A phenylalanine, set between lysines on a helix, is the landmark of this site on YafQ, a bacterial mRNA interferase. The site also takes in a neighbouring helix and the strand near the start of the chain. The binder is a helical miniprotein of 88 residues. All structures and changes in binding described here are computed, not measured.

Target: MLIIQTTKQFEKDYKKIFKSGQKDMEKIKKIMTQLANSEQLEEKHRDHILIGNHIGRRECHIESDWLLIYRFIDEDKIRFERTGSHSELFS

Starting binder: SEEEEELEEEIRDLIAEGDLRVALAAMLAENPKEAEKQKKIHKSAGEYFKEAFKLLKELKKKAGKENPEYKFLKKQLKKRYKKWKAVQ

Predicted starting complex, target first:
């Protein structure tokens, strides 16, 4: 079981999505829980390492255009860093 | 009104803060080593919801109980508070 961290920006991202009323927040909670338990995600979530300027970060898909950006730290921690659409996270 | 819109947005922020903290506390509950952190975060979620109820009373006074946004926020807040209470 990994130690859970969040960034301030992740918390802002989460609250923005929650306030939109357009997303089922149980979906992201389930995925975050699976990742914190070191569980491998189903293939449909397309969990993978990011390259380039995002070295060390991982991305998975809560939905096709709803991403979760996170990283593993020191073998015992997981930090959730961003969540949102492709355009919000990478433009 | 502008005053009502600001109050509505503040209530939405408080509900969102509470929801985030309920989610984090639920995940931390799976790790016995983080039990004290879990309890603090869960308690803080309740504090955000209680403050949201306070502001909802103010919105009721300003906008009236039949206002659609008041009704919506009341329903959302009650749902989230019930979920928070059910955890313990």
């Amino acid at each position: 079981m990994l130690i859970i961290q969040t960034t301030k920006q992740f918390e802002k991202d989460y609250k923005k999505i929650f306030k939109s009323g357009q997303k089922d927040m149980e979906k992201i909670k389930k995925i975050m829980t699976q990742l914190a338990n070191s569980e491998q995600l189903e293939e449909k979530h397309r969990d993978h390492i990011l390259i380039g300027n995002h070295i060390g970060r991982r991305e998975c898909h809560i939905e096709s255009d709803w991403l979760l950006i996170y990283r593993f730290i020191d073998e015992d921690k997981i930090r959730f860093e961003r969540t949102g659409s492709h355009s919000e996270l990478f433009s | 009104s502008e005053e009502e819109e600001e109050l509505e947005e503040e209530i939405r922020d408080l509900i969102a803060e509470g929801d985030l903290r309920v989610a984090l506390a639920a995940m931390l509950a799976e790790n016995p080593k983080e039990a004290e952190k879990q309890k603090k975060i869960h308690k803080s979620a309740g504090e955000y919801f209680k403050e949201a109820f306070k502001l909802l009373k103010e919105l009721k006074k300003k906008a009236g109980k039949e206002n659609p946004e008041y009704k919506f926020l009341k329903k959302q807040l009650k749902k989230r508070y019930k979920k928070w209470k059910a955890v313990q």

Each step makes substitutions in the incumbent, the best binder so far, and is judged against it.

How would you rate p.Leu20Lys + p.Asn31Val as a change to binding? Prediction: very harmful, most likely. In the incumbent, Leu20 lies against target Glu11 and Tyr14, and loop residue Asn31 against target Met1. The variant cannot be placed reliably. A charge may be unwelcome where leucine covers an aromatic ring, though either substitution could be responsible.

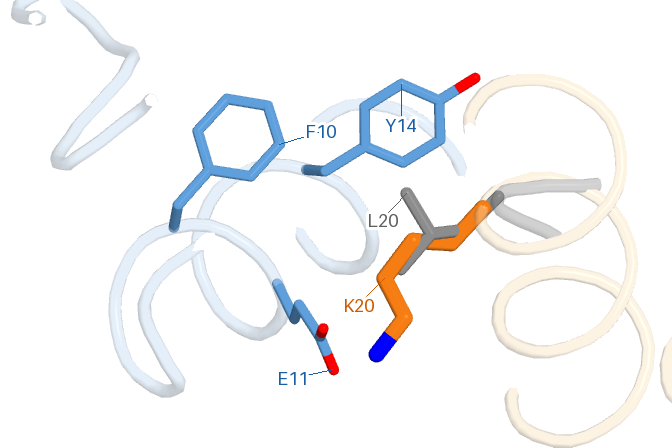
The p.Leu20Lys variant is laid onto the incumbent's pose near target Phe10, Glu11 and Tyr14, with the old side chain gray, the new one orange and target residues blue. Throughout, dashed lines are the polar contacts of just the one model drawn; the text goes by what most predictions agree on, which may be fewer bonds.

Is binding stronger or weaker with p.Arg12Lys + p.Asp19Gln? Prediction: much weaker. Binder Arg12 rests against target Lys19, while binder Asp19 touches target Phe18, hydrogen-bonds to Tyr14 and forms a salt bridge with Lys29. Neither replacement holds a contact, the pose shifts, and binder Gln76 leaves Phe18.

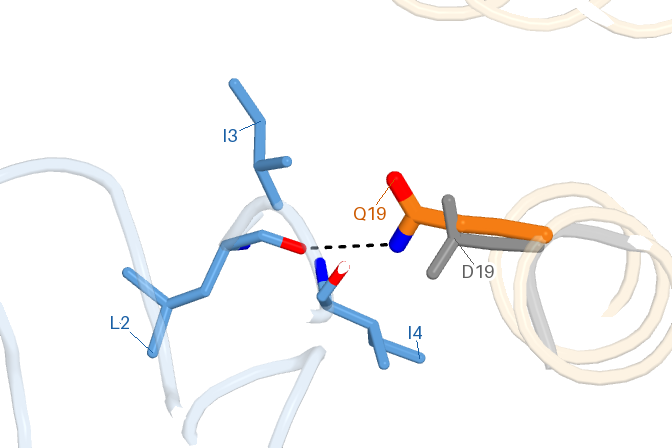
The site of p.Asp19Gln appears with target Leu2, Ile3 and Ile4, the incumbent laid onto the variant's pose.

Is the effect of p.Ile15Leu + p.Leu24Lys on affinity enhancing, neutral or detrimental? Prediction: detrimental. Leu15 keeps isoleucine's contact with target Phe18, though binder Gln76 loses its own. Leu24 only grazes target Thr6 and Met32, whereas Lys24 forms a salt bridge with target Glu11. That bridge may not repay the cost of drawing lysine out of water.

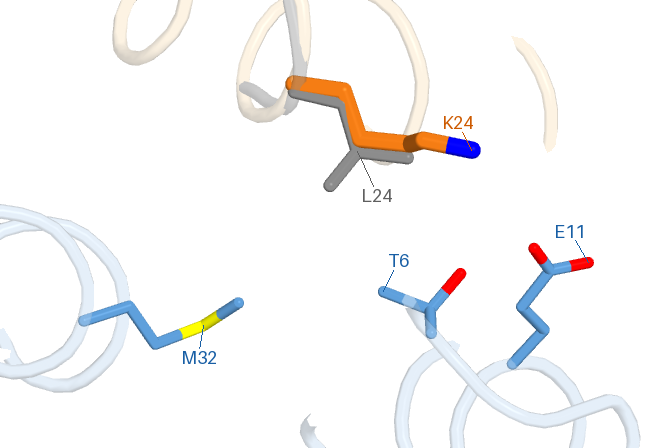
Here p.Leu24Lys is drawn with target Thr6, Glu11 and Met32.

How does p.Met27Gly + p.His42Tyr rate for binding? Prediction: very harmful, most likely. Binder Met27 nestles among target Ile4, Met32 and Thr33; glycine merely brushes Met1 and Ile4. Binder Glu30 also loses its hydrogen bond to target Asn37, and Gln76 leaves Phe18. Binder position 42 stays off the target, so the likelier cause is glycine, which empties a hydrophobic patch and tends to loosen helices.

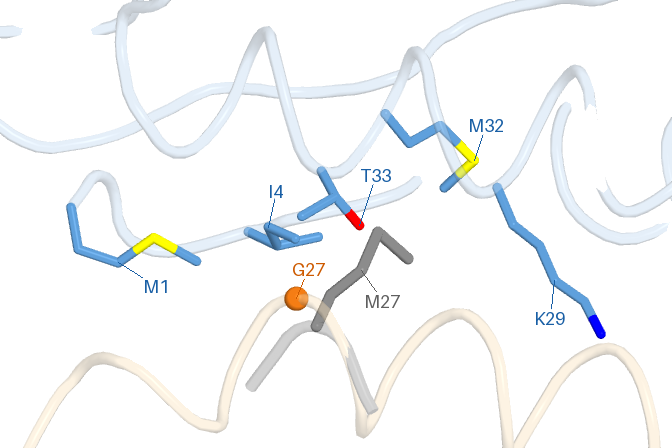
Target Met1, Ile4, Lys29, Met32 and Thr33 surround p.Gly27's position in this view of p.Met27Gly.

Which word fits binding with p.Glu17Lys + p.Asp19Phe, stronger or weaker? Prediction: weaker, by far. The incumbent's Glu17 and Asp19 form salt bridges with target Lys15 and Lys29, respectively. No dependable pose emerges without them. Removing these acids and adding a positive charge plausibly suits this lysine-rich face poorly.

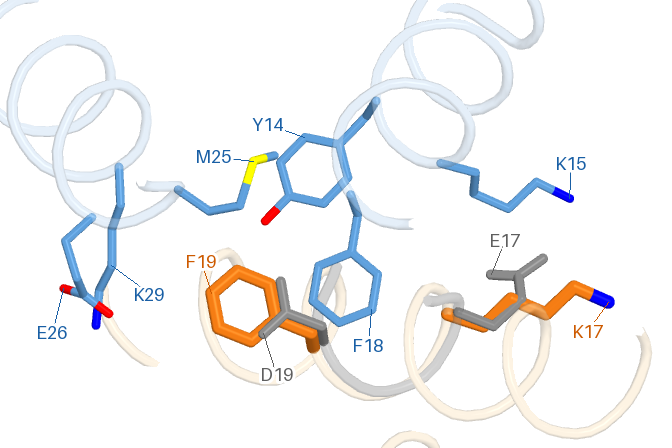
The substitutions p.Glu17Lys + p.Asp19Phe are shown near target Tyr14, Lys15, Phe18 and Lys29.

How would you classify the effect of p.Glu17Lys + p.Leu20Tyr on affinity? Prediction: strongly detrimental. The variant's placement is again uncertain. Binder Lys17 could repel target Lys15, and tyrosine could be too bulky for leucine's space beside target Glu11 and Tyr14.

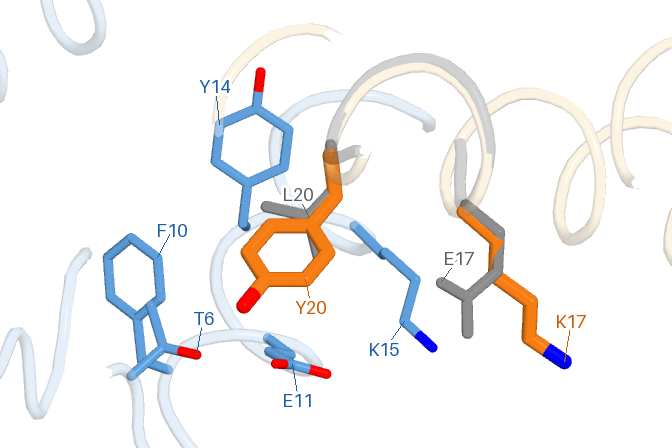
The p.Glu17Lys + p.Leu20Tyr variant is laid onto the incumbent's pose near target Glu11, Tyr14 and Lys15.

How would you rate p.Ile15Ser + p.Glu34Phe for binding? Prediction: neutral, most likely. Ser15 still touches target Phe18, although binder Gln76 no longer does. In the binder's loop, Phe34 keeps glutamate's contact with target Ile3 and adds Met1. A gain there might offset the smaller side chain at 15, or both may matter little. The incumbent stays.

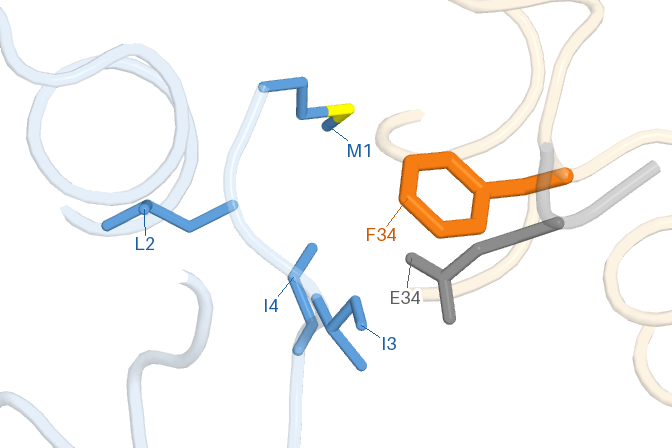
This view shows p.Glu34Phe with target Met1, Leu2, Ile3 and Ile4.

Does p.Ala16Ile + p.Glu34Leu make binding stronger or weaker? Prediction: much weaker. Binder Ala16 tucks against target Lys15, Phe18 and Lys19, and Glu34 against Ile3. The variant has no trustworthy pose. Since position 34 has already accepted a hydrophobic residue, suspicion falls on branched isoleucine crowding alanine's niche.

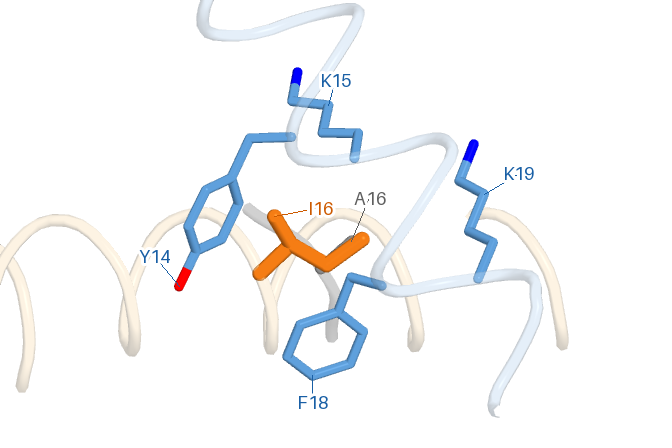
Here p.Ala16Ile appears with target Tyr14, Lys15, Phe18 and Lys19.

Is p.Leu24Phe + p.Glu30Asp enhancing, neutral or detrimental to affinity? Prediction: strongly detrimental. Phe24 reaches further than leucine, meeting target Thr6 and Phe10. The shorter Asp30 loses the hydrogen bond to target Asn37 and only skims Met1, while binder Gln76 leaves Phe18. The ring may wedge the surfaces apart, but the substitutions are not tested separately.

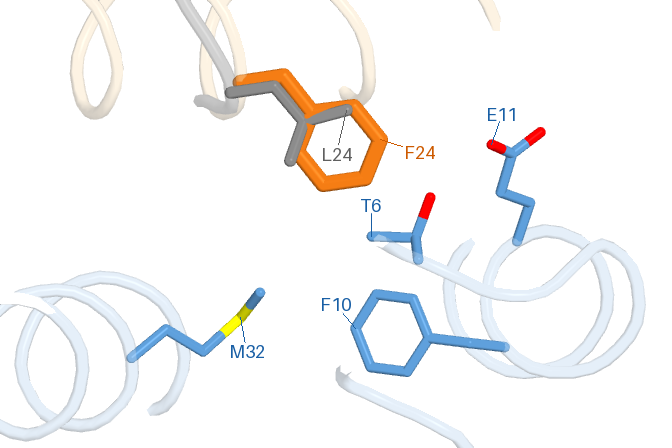
Target Thr6, Phe10, Glu11 and Met32 are drawn around p.Leu24Phe.

How does p.Leu20Lys + p.Met27Val rate as a change to binding? Prediction: very harmful, most likely. No convincing pose is found. Lysine again replaces the leucine covering target Tyr14, and valine may be too short to fill methionine's place among target Ile4, Met32 and Thr33.

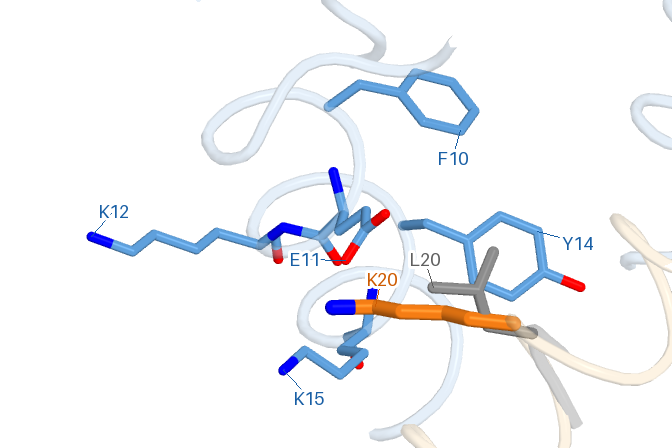
The variant carrying p.Leu20Lys is laid onto the incumbent's pose near target Glu11, Tyr14 and Lys15.

Is the p.Ala16Tyr + p.Lys83Val variant a stronger or weaker binder? Prediction: far weaker. Binder Lys83, on the third helix, bridges to target Glu26 but sits near the like charge of Lys29; valine can do neither. The variant cannot be positioned with confidence, possibly because tyrosine overfills alanine's space against the target helix.

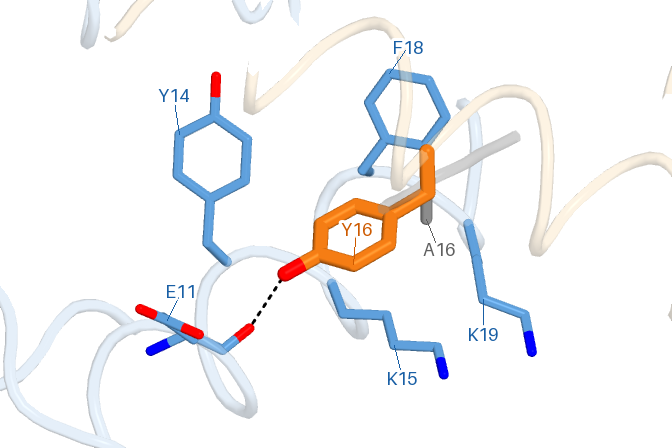
This close-up shows p.Ala16Tyr near target Lys15, Phe18 and Lys19.

How would you classify the effect of p.Arg12Lys + p.Leu28Met on affinity? Prediction: enhancing. Binder Lys12 still meets target Lys19, and Met28 still meets target Ile4. Elsewhere, binder Asp13 settles against Lys19, Leu24 against Thr6, and Glu34 hydrogen-bonds to the backbone of Ile4, while Ala16 leaves Lys19 and Gln76 leaves Phe18. Flexible methionine may let the binder sit closer to the strand, though neither substitution can claim the credit alone. This variant becomes the incumbent.

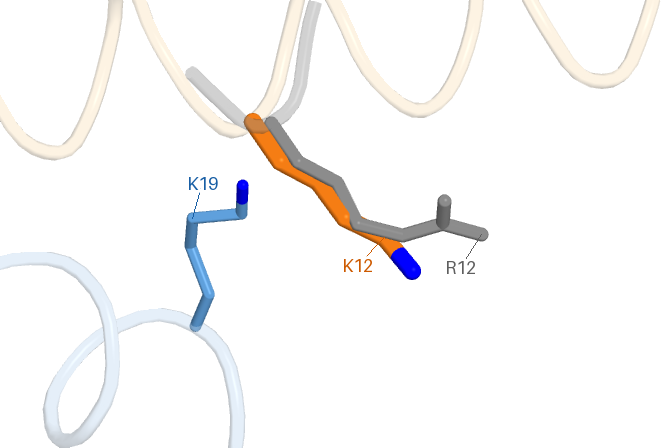
Here p.Arg12Lys is drawn beside target Lys19.

How would you rate p.Asp19Gln + p.Met27Ile for binding? Prediction: beneficial, most likely. Binder Gln19 keeps target Phe18 but gives up aspartate's bonds to Tyr14 and Lys29. Ile27 keeps target Ile4 and Met32 and trades Thr33 for Lys29. Binder Asn31 gains a hydrogen bond to the backbone of target Leu2, and Ala16 regains Lys19; Lys12 and Asp13 cease to lean on Lys19, and Ala23 leaves Lys29.

Lys12 and Gln19 fared badly together earlier, so the accompanying Ile27 and Met28 appear to matter, perhaps by seating the helix better. This variant becomes the incumbent.

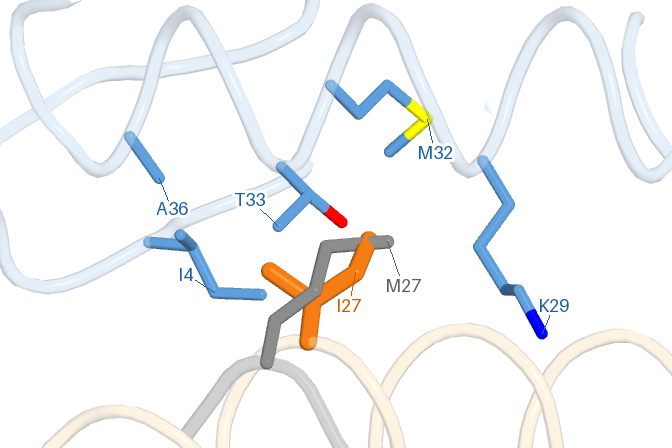
Target Ile4, Lys29, Met32, Thr33 and Ala36 frame p.Met27Ile.

Is binding stronger or weaker with p.Ile15Leu + p.Glu30Leu? Prediction: neither; about equal. Leu15 only grazes target Phe18, and Leu30 keeps target Met1 without the hydrogen bond to Asn37. That bond seems dispensable, and leucine's tolerance at 15 hints that Lys24 caused the earlier setback. The incumbent stays.

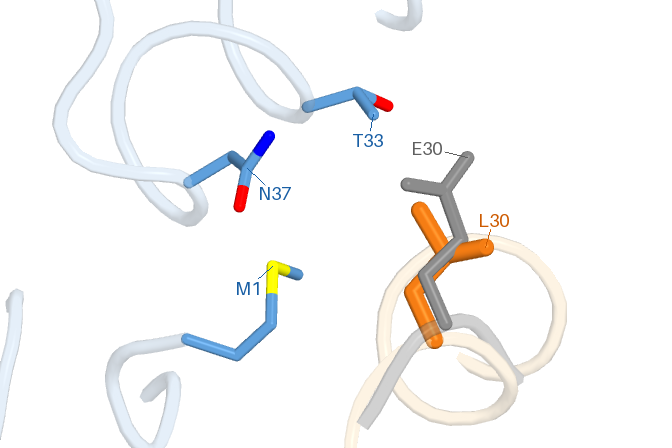
This view shows p.Glu30Leu with target Met1, Thr33 and Asn37.

Is p.Glu17Tyr + p.Met28Leu enhancing, neutral or detrimental to affinity? Prediction: strongly detrimental. Tyr17 lies against target Glu11 and Lys15 but cannot form a salt bridge; binder Asp13 bridges to Lys15 instead, and Lys12 returns to Lys19. Leu28 hardly reaches target Met1 and Ile4. Binder Asn31 loses its backbone bond, Glu34 leaves Ile3, and Ala16 leaves Lys19. A looser hold on the strand may contribute alongside the missing acid.

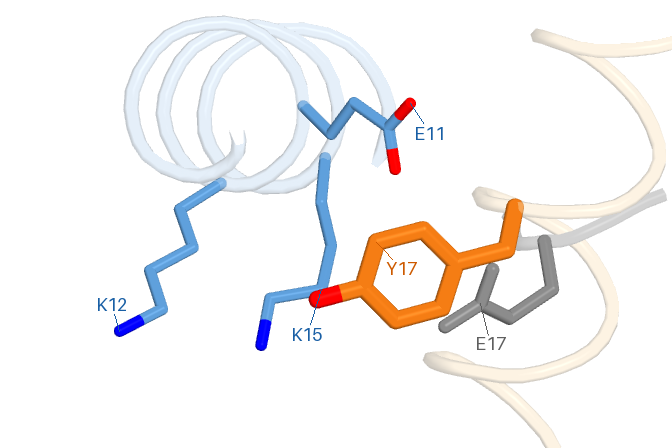
Here p.Glu17Tyr appears with target Glu11, Lys12 and Lys15.

How does p.Ile15Ser + p.Leu20Ala rate for binding? Prediction: very harmful, most likely. Both substitutions shrink side chains facing the target's aromatic residues, Phe18 and Tyr14, and no reliable pose results. Serine at 15 was tolerated before, which points toward the loss of Leu20.

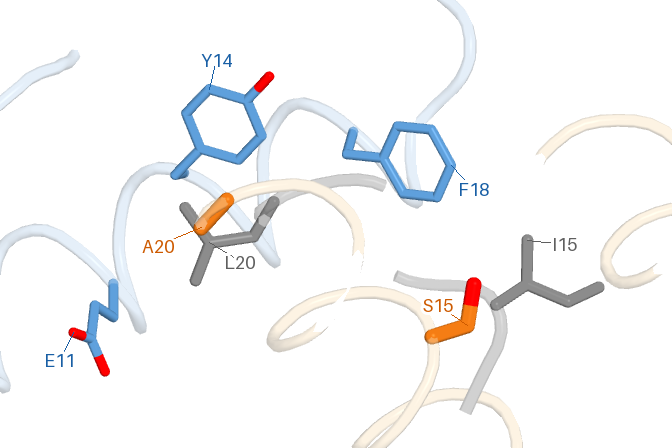
The substitutions p.Ile15Ser + p.Leu20Ala are shown with target Glu11, Tyr14 and Phe18.

Does p.Ala16Ser + p.Glu34Trp make binding stronger or weaker? Prediction: much weaker. Ser16 keeps target Lys15, Phe18 and Lys19, and Trp34 keeps Ile3. Binder Lys12 gains Lys19 and Asp13 bridges to Lys15, but Leu24 leaves Thr6 and Asn31 loses its bond to Leu2. These shifts do not clearly explain so large a drop.

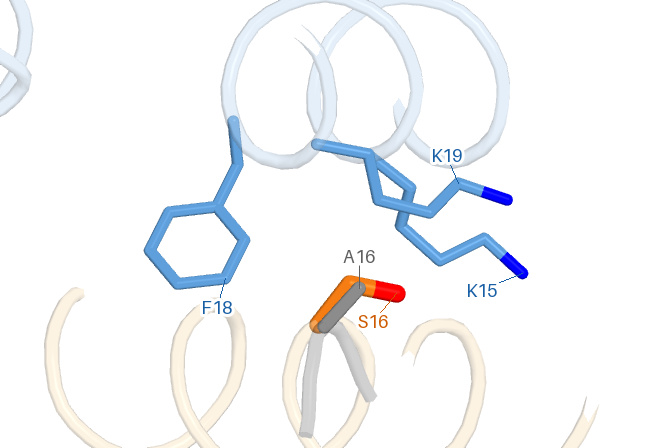
Target Lys15, Phe18 and Lys19 are drawn around p.Ala16Ser.

How would you classify the effect of p.Glu30Leu + p.Lys83Ala on affinity? Prediction: neutral. Leu30 again keeps target Met1 and forgoes Asn37. Binder Lys83 is already out of regular contact with the target, and so is its replacement. The incumbent stays.

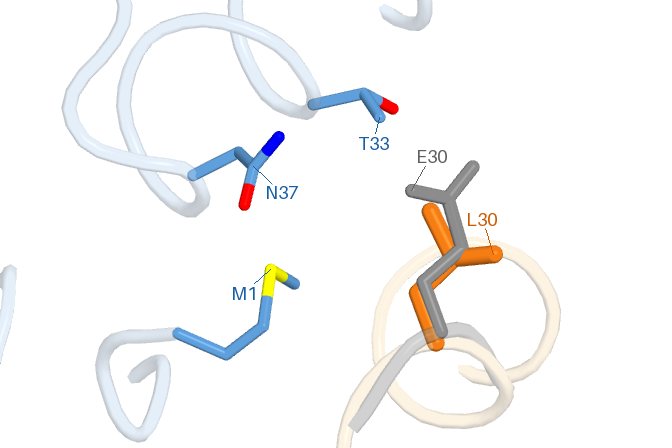
The substitution p.Glu30Leu is shown beside target Met1, Thr33 and Asn37.

How would you rate p.Ala16Val + p.Asn31Asp for binding? Prediction: very harmful, most likely. The binder adopts a different pose. Val16 leaves alanine's niche for target Met1, Thr33 and Asn37, while Asp31 abandons Met1 and Leu2 for a salt bridge with target Lys19. Crowding at 16 or the new charge at 31 could drive the rearrangement.

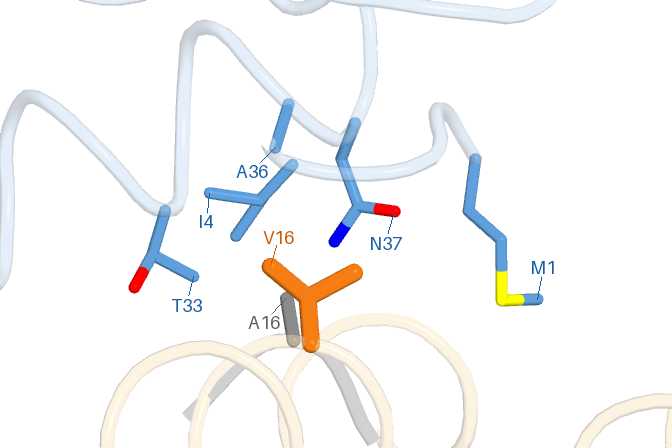
The site of p.Ala16Val appears with target Met1, Thr33 and Asn37, the incumbent laid onto the variant's pose.

The best design overall carries p.Arg12Lys + p.Asp19Gln + p.Met27Ile + p.Leu28Met. It has a confidently modelled interface and is predicted to bind better than the start.

Final binder: SEEEEELEEEIKDLIAEGQLRVALAAIMAENPKEAEKQKKIHKSAGEYFKEAFKLLKELKKKAGKENPEYKFLKKQLKKRYKKWKAVQ

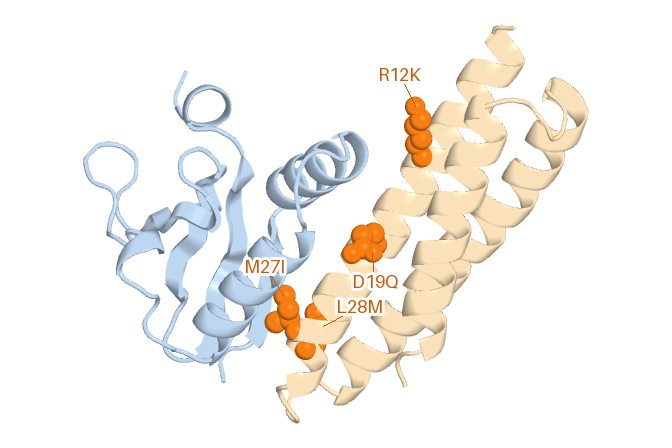
The final complex shows the target in pale blue and the binder in pale orange, with side chains that differ from the start as orange spheres.

The predictions favor a binder helix that lies closely against both the target's aromatic residues and its hydrophobic strand, though paired substitutions make each position's role an inference. They favor alanine at binder position 16, against target Lys15, Phe18 and Lys19, and leucine at 20, against Glu11 and Tyr14. Every variant altering either fares far worse. Binder Ile15, Gln19 and Arg80 complete the cover of Phe18.

Around target Ile4 and Met32, the predictions favor substantial nonpolar side chains, best represented by binder Ile27 with Met28, along with Leu24 against Thr6 and Asn31 bonded to the backbone of Leu2. Acids suit the target's lysines: binder Glu17 pairs with Lys15, and Glu9 and Asp13 with Lys19. Binder positions 15, 30 and 83 appear more forgiving. The changes to avoid are added bulk or polarity at 16, replacing Leu20, removing the acid at 17, lysine or a ring at 24, and a short side chain at 27.